Shaping a nanobody interface against a Porphyromonas NifU domain protein

The target was a NIF system FeS cluster assembly NifU C-terminal domain-containing protein from an unclassified Porphyromonas, and the sequence used may be just one domain of it. Its site consisted of helices and neighbouring loops, with hydrophobic side chains lying among charged and polar ones.

Target sequence: MNALSFNTENVSEVLSKRVRPLLLQHGGDLELVEVKGKLIRVRFLGSCSSCPSLNDTMERVVQSIVREAFGDDTLQVALRQGVSEDLLQQAKAILRQRKLQP

Starting nanobody (VHH), 119 residues: EVQLVESGGGVVQPGGSLRLSCAASGSIFRILPSAWYRQAPGKQRELVALIKILGTTTSADSVKGRFTISRVNAKDTVYLQMNSLRPEDTALYYCYMDIVTFGREGEYWGQGTLVTVSS

Here is the predicted structure of the unmutated complex.
């Protein structure tokens, strides 16, 4: 087996090299939320974050990729729904404009 | 609707080579694992070779070293290169793909392409 060692650093590397390019082609992105045991939690960003059926689809695609990369079919990928950092920064900017301070 | 179109089968002499192709048509987001299966007369369908989304492959022991699965993602096409063919490789070969479309996933099978190895 030429699988990578399973740890948070290698998970981040796999997501960056193997997953993010696929999402960027479709106007999306992801970020790693946590790695806990066999669970890898990610948050989808951009156009991927706003389509529930695409989110289910992408969760399964990401799971297939990480399972292959680490050679471990027991790995689970789960979606964390939430506000992306970019969206959060946009919301903060709007709130600053409305209040004019801070 | 996603459809798989197989080609490349035919009649070949022992020791010969064939290349099977399987192209997925339709609105496809991503092909996950793809495989070739075969079914000889009177036998159950068996896995011949499998390729995963990152390109990791496995093959049945009976074809290892002779058959190679590959994929060209830009064409949504999976290939089976069959070398050093033997009469026992005679079978109907089926393409299989686990395909993700917009908002849905499904398992798809081709109609089969016949490979006959005889002198």
């Amino acid at each position: 087996m030429n699988a990578l060692s399973f740890n948070t650093e290698n998970v981040s590397e796999v997501l960056s090299k193997r997953v993010r390019p696929l999402l960027l082609q479709h106007g999306g992105d992801l970020e790693l939320v946590e790695v806990k045991g066999k669970l890898i939690r990610v948050r989808f960003l951009g156009s991927c974050s706003s389509c529930p059926s695409l989110n289910d689809t992408m969760e399964r695609v990401v799971q297939s990729i990480v399972r292959e990369a680490f050679g471990d079919d027991t790995l689970q990928v789960a979606l964390r729904q939430g506000v992306s950092e970019d969206l959060l920064q946009q919301a903060k900017a709007i709130l600053r404009q409305r209040k004019l301070q801070p | 609707e996603v459809q798989l179109v197989e080609s490349g089968g035919g009649v070949v002499q022992p020791g010969g080579s064939l290349r099977l192709s399987c192209a997925a048509s339709g609105s496809i987001f991503r092909i996950l694992p793809s495989a070739w299966y075969r079914q000889a007369p009177g036998k159950q369908r068996e896995l011949v070779a499998l390729i995963k989304i990152l390109g990791t492959t496995t093959s049945a022991d009976s074809v290892k070293g002779r058959f190679t699965i590959s994929r060209v993602n830009a064409k949504d096409t999976v290939y089976l290169q069959m070398n050093s063919l033997r009469p026992e490789d005679t079978a109907l070969y089926y393409c299989y793909m686990d395909i993700v479309t917009f908002g849905r996933e499904g398992e798809y099978w081709g109609q089969g392409t016949l490979v006959t190895v005889s002198s």

All structures and outcomes here were computed rather than measured, each effect resting on how a structure predictor rated the interface. Numbering is sequential along each chain and follows no antibody scheme. Edits always refer to the binder.

In the starting model, Phe29, Arg30 and Leu32 of CDR1 met the target's Leu22, His26, Met58 and Val61. CDR2, from Lys52 to Thr56, gathered around target Glu68 and held it through backbone hydrogen bonds. In CDR3, Asp98 and Glu105 formed salt bridges with target Arg60, while Val100 and Phe102 lay against target Thr57 and Leu54. This design began as the current lead.

Trial 1 combined Phe29Leu, Ile53Pro and Gly103Ser, and computed binding went down. Phe29 had rested on target His26 and Met58, Ile53 had met target Ser64 and Ile65 while bonding to Glu68, and Gly103 had only skimmed the surface. The variant could not be placed reliably, and with all three CDRs altered, no single edit could be blamed.

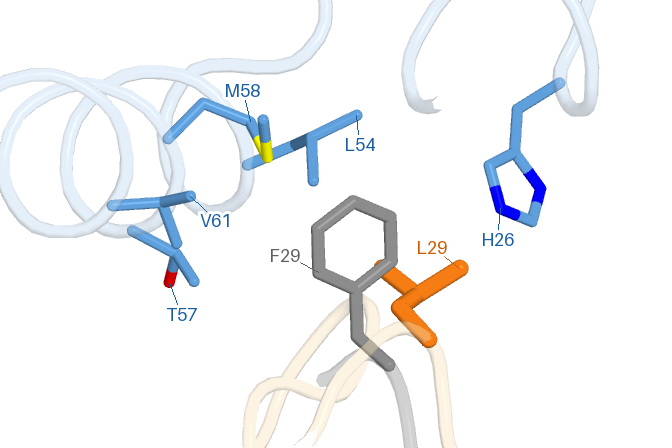
Phe29Leu, with the old side chain gray, the new one orange, and target residues including His26 and Met58 blue. These views use one predicted model apiece and draw its polar contacts as dashes; the text follows the consensus of the predictions, so the two can differ.

Trial 2, Gly103Asn alone, underperformed in silico. This CDR3 glycine had grazed target Ser53, Leu54 and Thr57, and the variant had no dependable pose. Glycine takes little room and permits unusual backbone angles, either of which may have mattered here.

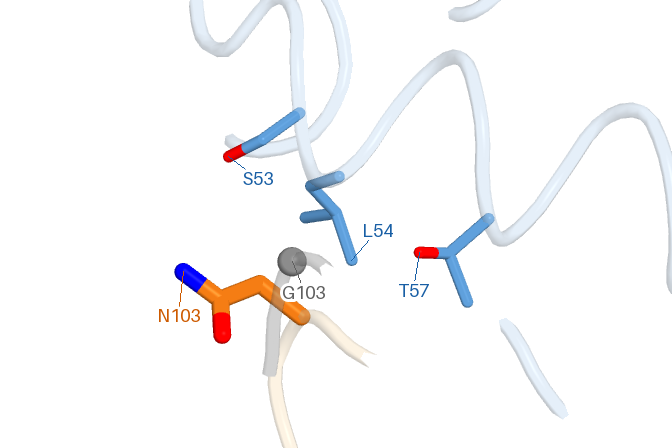
Gly103Asn beside target Ser53, Leu54 and Thr57.

Trial 3 paired Gly55Ile with Asp98Leu and was predicted to be harmful. The Gly55 backbone had bonded to target Glu68, and Asp98 had paired with target Arg60. The new arrangement was uncertain, but a branched side chain could have strained CDR2, and leucine cannot form a salt bridge.

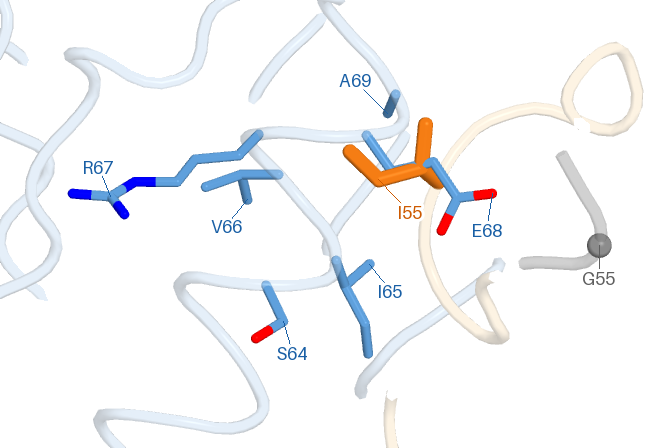
Gly55Ile laid onto the earlier pose, with target Ser64 through Ala69.

Trial 4 introduced Val100Leu and Glu105Ser in CDR3, and together they were expected to enhance affinity. Ser105 exchanged the glutamate's salt bridge and packing with target Arg60 for a hydrogen bond, and Leu100 only brushed target Thr57, where valine had packed. Phe29 also lost target Met58, and Ile53 lost target Ser64. These contacts did not explain the gain. Both edits entered the current lead.

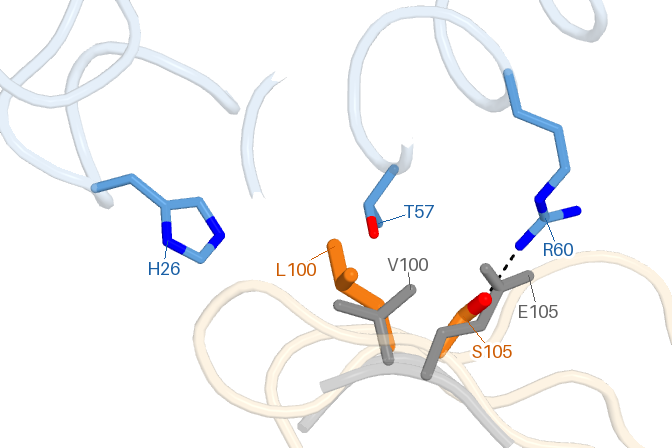
Glu105Ser and Val100Leu near target His26, Thr57 and Arg60, with the old binder laid onto the new pose.

In trial 5, Leu32Thr, Ile53Leu and Leu100Ala sent computed binding sharply down. Leu32 had lightly touched target Arg60 and Val61, Ile53 had rested on target Ile65, and Leu100 had skimmed target Thr57. No trustworthy pose emerged. Shrinking two hydrophobic side chains while reshaping a third may have loosened the fit.

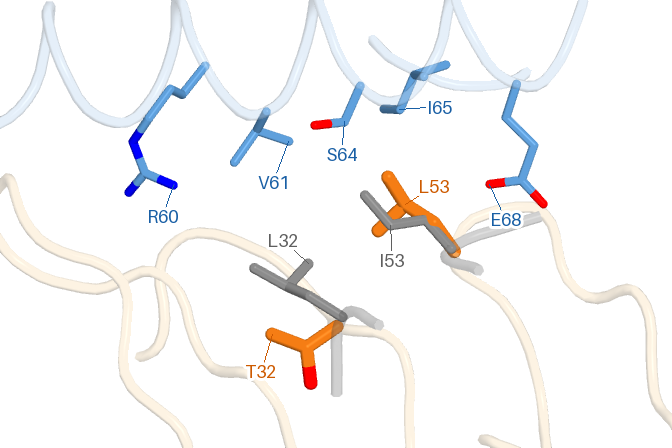
Ile53Leu and Leu32Thr with target Val61, Ser64, Ile65 and Glu68.

Trial 6 made the CDR1 edit Arg30Ile, and computed binding went up. In the current lead, arginine had scarcely reached target Leu22. Isoleucine settled against both Leu22 and Val61 of the target, and neighbouring Phe29 gained target Thr57 and Met58. A compact hydrophobic side chain probably suited this nonpolar helical patch better than a long, charged one. The edit was carried forward.

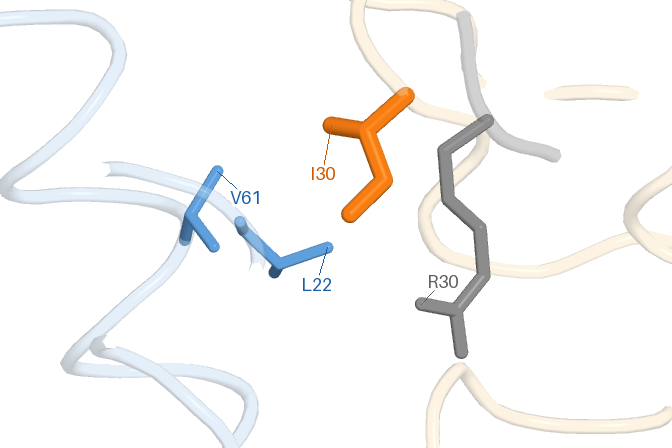
Arg30Ile with target Leu22 and Val61.

Trial 7 brought together Leu32Tyr, Ile53His and Phe102Asn, which were expected to reduce affinity greatly. Position 32 moved from target Val61 to Ser64, where tyrosine packed and made a hydrogen bond. His53 kept target Ile65 and Glu68 but lost Ser64. Asn102 gave up the phenylalanine's contacts with target His26 and Leu54, and Phe29 lost target Thr57. The new polar bond apparently could not repay the lost packing.

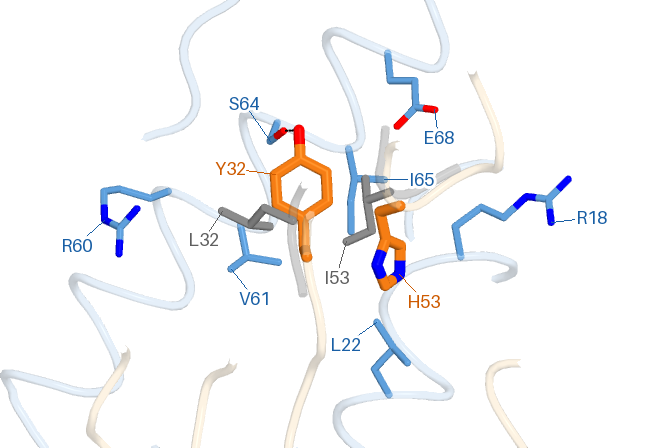
Ile53His and Leu32Tyr near target Val61, Ser64, Ile65 and Glu68.

Trial 8, Phe29Leu with Ile53Ser, underperformed badly in silico. Phe29 had covered target His26, Thr57 and Met58, and Ile53 had covered target Ser64 and Ile65. The variant's placement was unresolved, though both edits removed nonpolar surface from the interface.

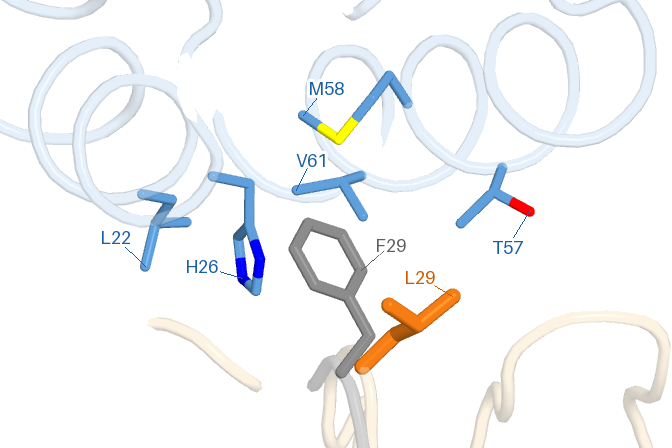
Phe29Leu laid onto the earlier pose, near target His26, Thr57 and Met58.

Trial 9 isolated Phe29Leu, which was expected to hurt. Leucine retained target His26 but lost Thr57 and Met58, although binder Ile30 picked up the methionine. The broad aromatic ring seemed to span a surface that leucine could not. The drop was smaller than in trial 8, suggesting that Ile53Ser had carried its own cost.

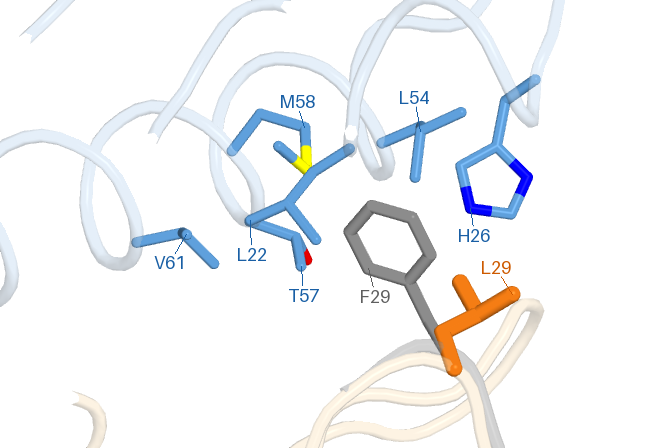
Phe29Leu among target Leu22, His26, Thr57 and Met58.

Trial 10, Leu54Lys in CDR2, was predicted to be very harmful. The binder's Leu54 had nestled among target Arg18, Ile65, Glu68 and Ala69, with its backbone bonded to Glu68. Lysine yielded no reliable pose. Burying a charge is costly, and the target's nearby Arg18 may have repelled it as well.

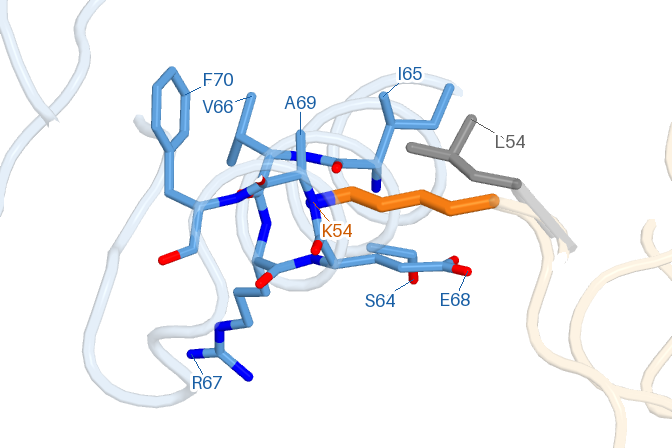
Leu54Lys laid onto the earlier pose, with target Ser64 through Phe70.

With Leu32Phe and Phe102Met in trial 11, computed binding fell steeply. Phe32 kept target Val61 and added Arg60, while Met102 found no stable partner in place of target His26 and Leu54. Either extra bulk in CDR1 or lost packing in CDR3 could have been responsible.

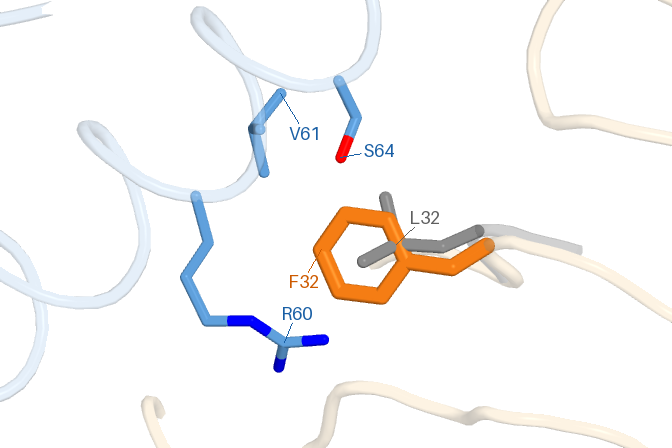
Leu32Phe beside target Arg60, Val61 and Ser64.

Trial 12, Leu54Arg, was expected to reduce affinity severely. The leucine's seat by target Ile65 and Ala69 again gave way to an uncertain pose. Together with the lysine result, this suggested that the position needed nonpolar packing, even with the target's acidic Glu68 so close.

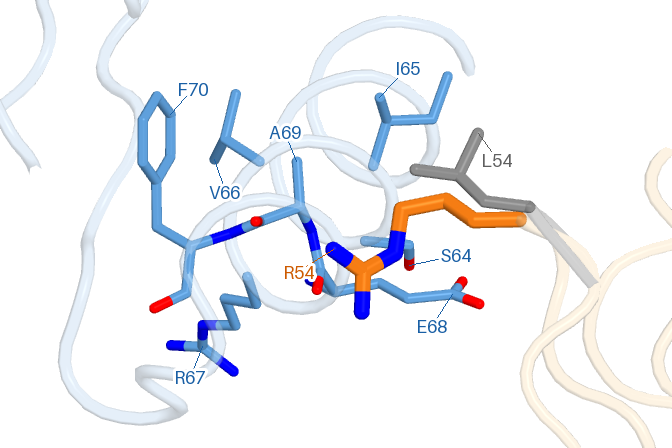
Leu54Arg laid onto the earlier pose, near target Ile65, Glu68 and Ala69.

Trial 13 combined Phe29Leu, Asp98Met and Glu107Asp, and it underperformed by a wide margin in silico. Leu29 held only target His26, and Ile30 lost target Val61. Met98 merely grazed target Arg60, where aspartate had made a salt bridge, while position 107 had no lasting contact before or after. The missing charge pair plausibly explained why this fared worse than Phe29Leu alone.

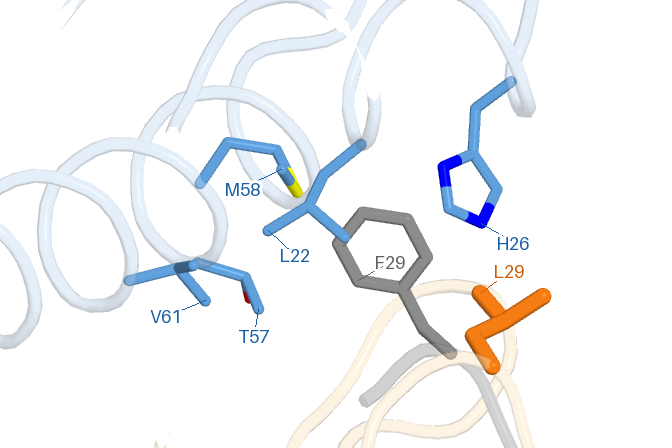
Phe29Leu with target His26, Thr57, Met58 and Val61.

Trial 14 joined Phe29Leu to Ile53Pro and was expected to hurt. Leu29 again kept only target His26. Pro53 made just glancing contact with target Ser64, Ile65 and Glu68, and the backbone hydrogen bond disappeared. Proline restricts the backbone and lacks an amide hydrogen, but its share was unclear, since Phe29Leu alone had fared similarly.

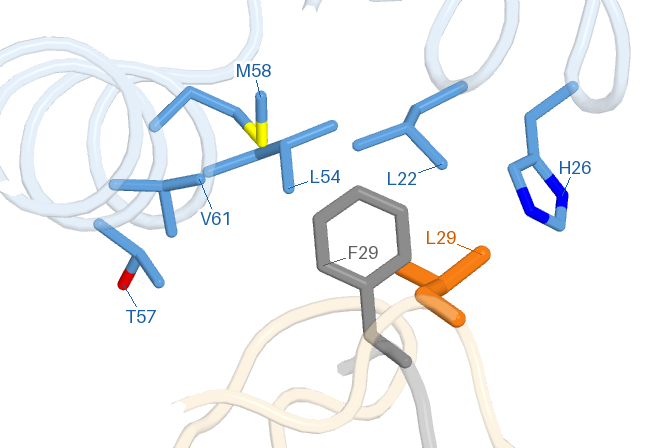
Phe29Leu near target Leu22, His26, Leu54 and Met58.

Trial 15 combined Ile53Tyr, Leu100Val and Phe102Met, and it outperformed the current lead in silico. Tyr53 kept target Ile65 and the backbone bond to Glu68, while target Ser64 passed to binder Leu32. The restored Val100 reached target Pro52 and Val61 as well as Thr57. Position 102 moved from target His26 and Leu54 to the loop residues Ser50 and Cys51. Phe29 lost target Thr57 but now lay against Leu22, His26, Cys51, Pro52 and Met58.

Closer engagement of that target loop may have produced the gain, though no edit was isolated. Met102 had found no stable partner in trial 11, so its role seemed to depend on its neighbours. All three edits joined the current lead.

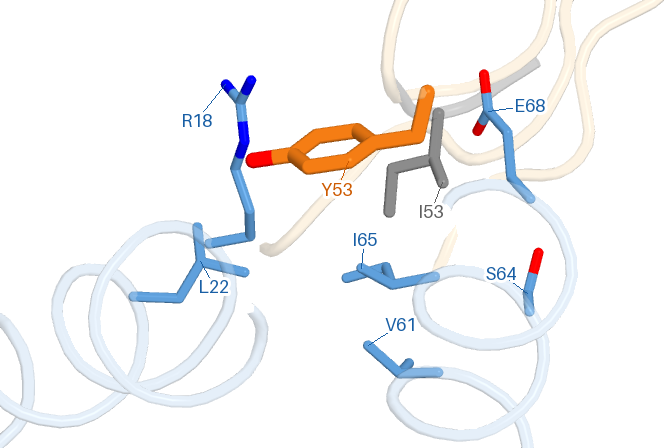
Ile53Tyr with target Arg18, Ser64, Ile65 and Glu68.

Trial 16 introduced Phe29Leu, Leu32Lys and Tyr53Arg, and computed binding went far down. The old residues had covered much of the target's nonpolar surface, including Met58, Val61 and Ile65. No new contacts could be trusted, but a smaller side chain and two positive charges were probably a poor match for that surface.

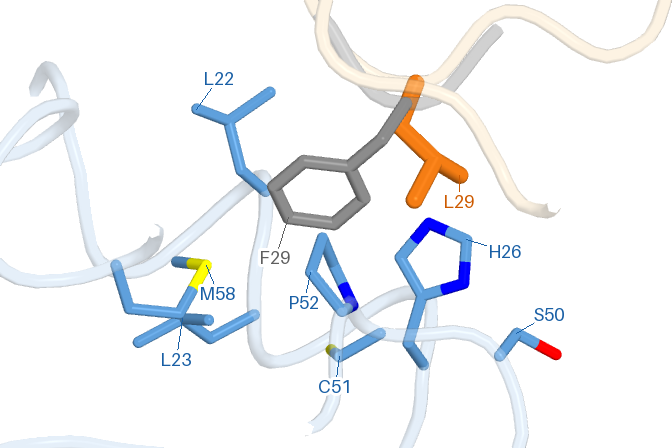
Phe29Leu laid onto the earlier pose, near target Leu22, His26, Cys51, Pro52 and Met58.

Trial 17, Phe29Met, was predicted to be harmful. Methionine met target His26 and Leu54 but surrendered Leu22, Cys51, Pro52 and Met58. Leu32 also lost target Ser64, and Val100 lost target Val61. As with leucine, hydrophobicity alone seemed unable to replace the flat, rigid ring.

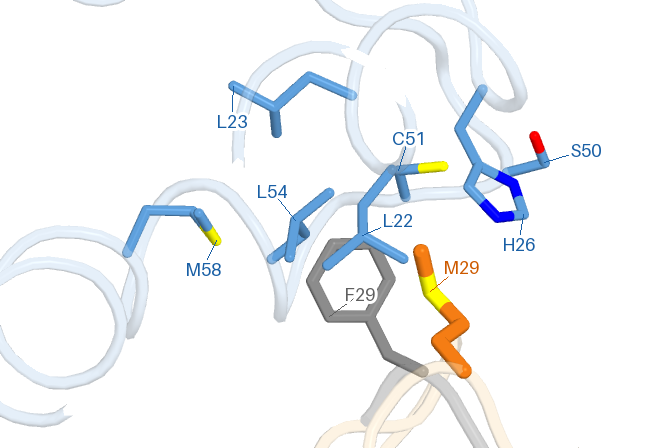
Phe29Met among target Leu22, His26, Cys51, Leu54 and Met58.

Trial 18 paired Phe29Met with Lys52His and was expected to hurt considerably. Met29 held only target His26, and Leu32 and Val100 suffered the same losses as in trial 17. His52 lay against target Glu68 just as lysine had, so its contacts did not explain the deeper fall. A mostly neutral histidine may have weakened the attraction to that glutamate.

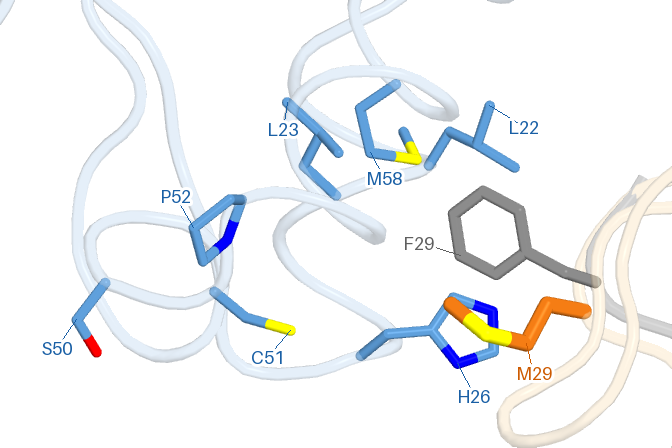
Phe29Met with target His26, Cys51, Pro52 and Met58.

Trial 19 made Leu32Ala, Leu54Phe and Gly55Ala, and the variant underperformed heavily in silico. Leu32 had rested on target Val61 and Ser64, while binder Leu54 and Gly55 had both bonded to target Glu68. Without a credible new pose, the possible causes included lost packing at 32, crowding at 54 and reduced backbone freedom at 55.

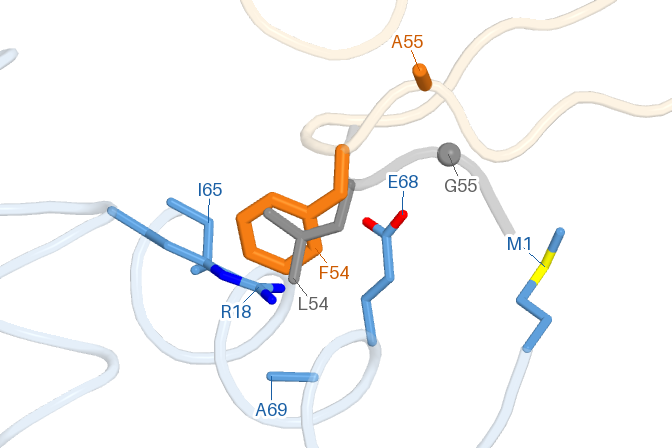
Leu54Phe and Gly55Ala near target Met1, Arg18, Ile65, Glu68 and Ala69.

The best design overall was that of trial 15. It differed from the start by Arg30Ile, Ile53Tyr, Phe102Met and Glu105Ser, position 100 having returned to valine. It far outperformed the starting nanobody in silico, and its interface was predicted with moderate confidence.

Final sequence: EVQLVESGGGVVQPGGSLRLSCAASGSIFIILPSAWYRQAPGKQRELVALIKYLGTTTSADSVKGRFTISRVNAKDTVYLQMNSLRPEDTALYYCYMDIVTMGRSGEYWGQGTLVTVSS

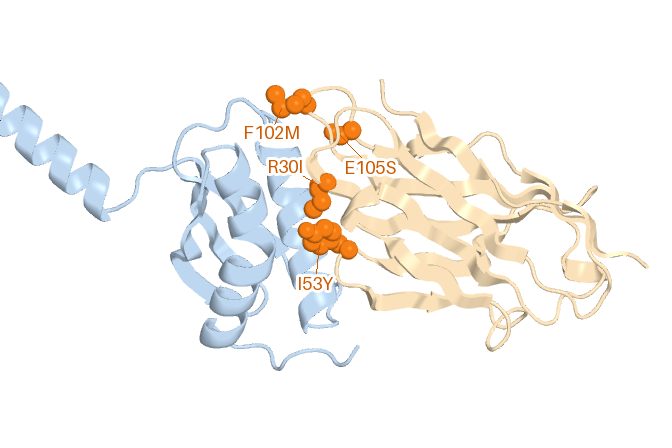
The whole final complex, with the target pale blue, the binder pale orange, and side chains that differ from the start as orange spheres.

Against this target, the predictions favored a hydrophobic CDR1. Single edits supported an aromatic Phe29, reaching from the target's helices to its Cys51 and Pro52 loop, and an aliphatic Ile30 on target Leu22 and Val61. In CDR2 they favored Leu54 beside target Ile65 and Ala69, within a stretch from Lys52 through Gly55 and Thr56 that held target Glu68. Evidence from combined edits was less direct, but pointed to leucine at 32, a substantial side chain such as tyrosine or isoleucine at 53, Val100 and Met102 against the target loop, and an acidic Asp98 with a small polar Ser105 at target Arg60. The predictions disfavored leucine or methionine at binder position 29, positive charge at 54 and asparagine in place of Gly103, along with combinations that removed Lys52, Gly55 or the Asp98 salt bridge.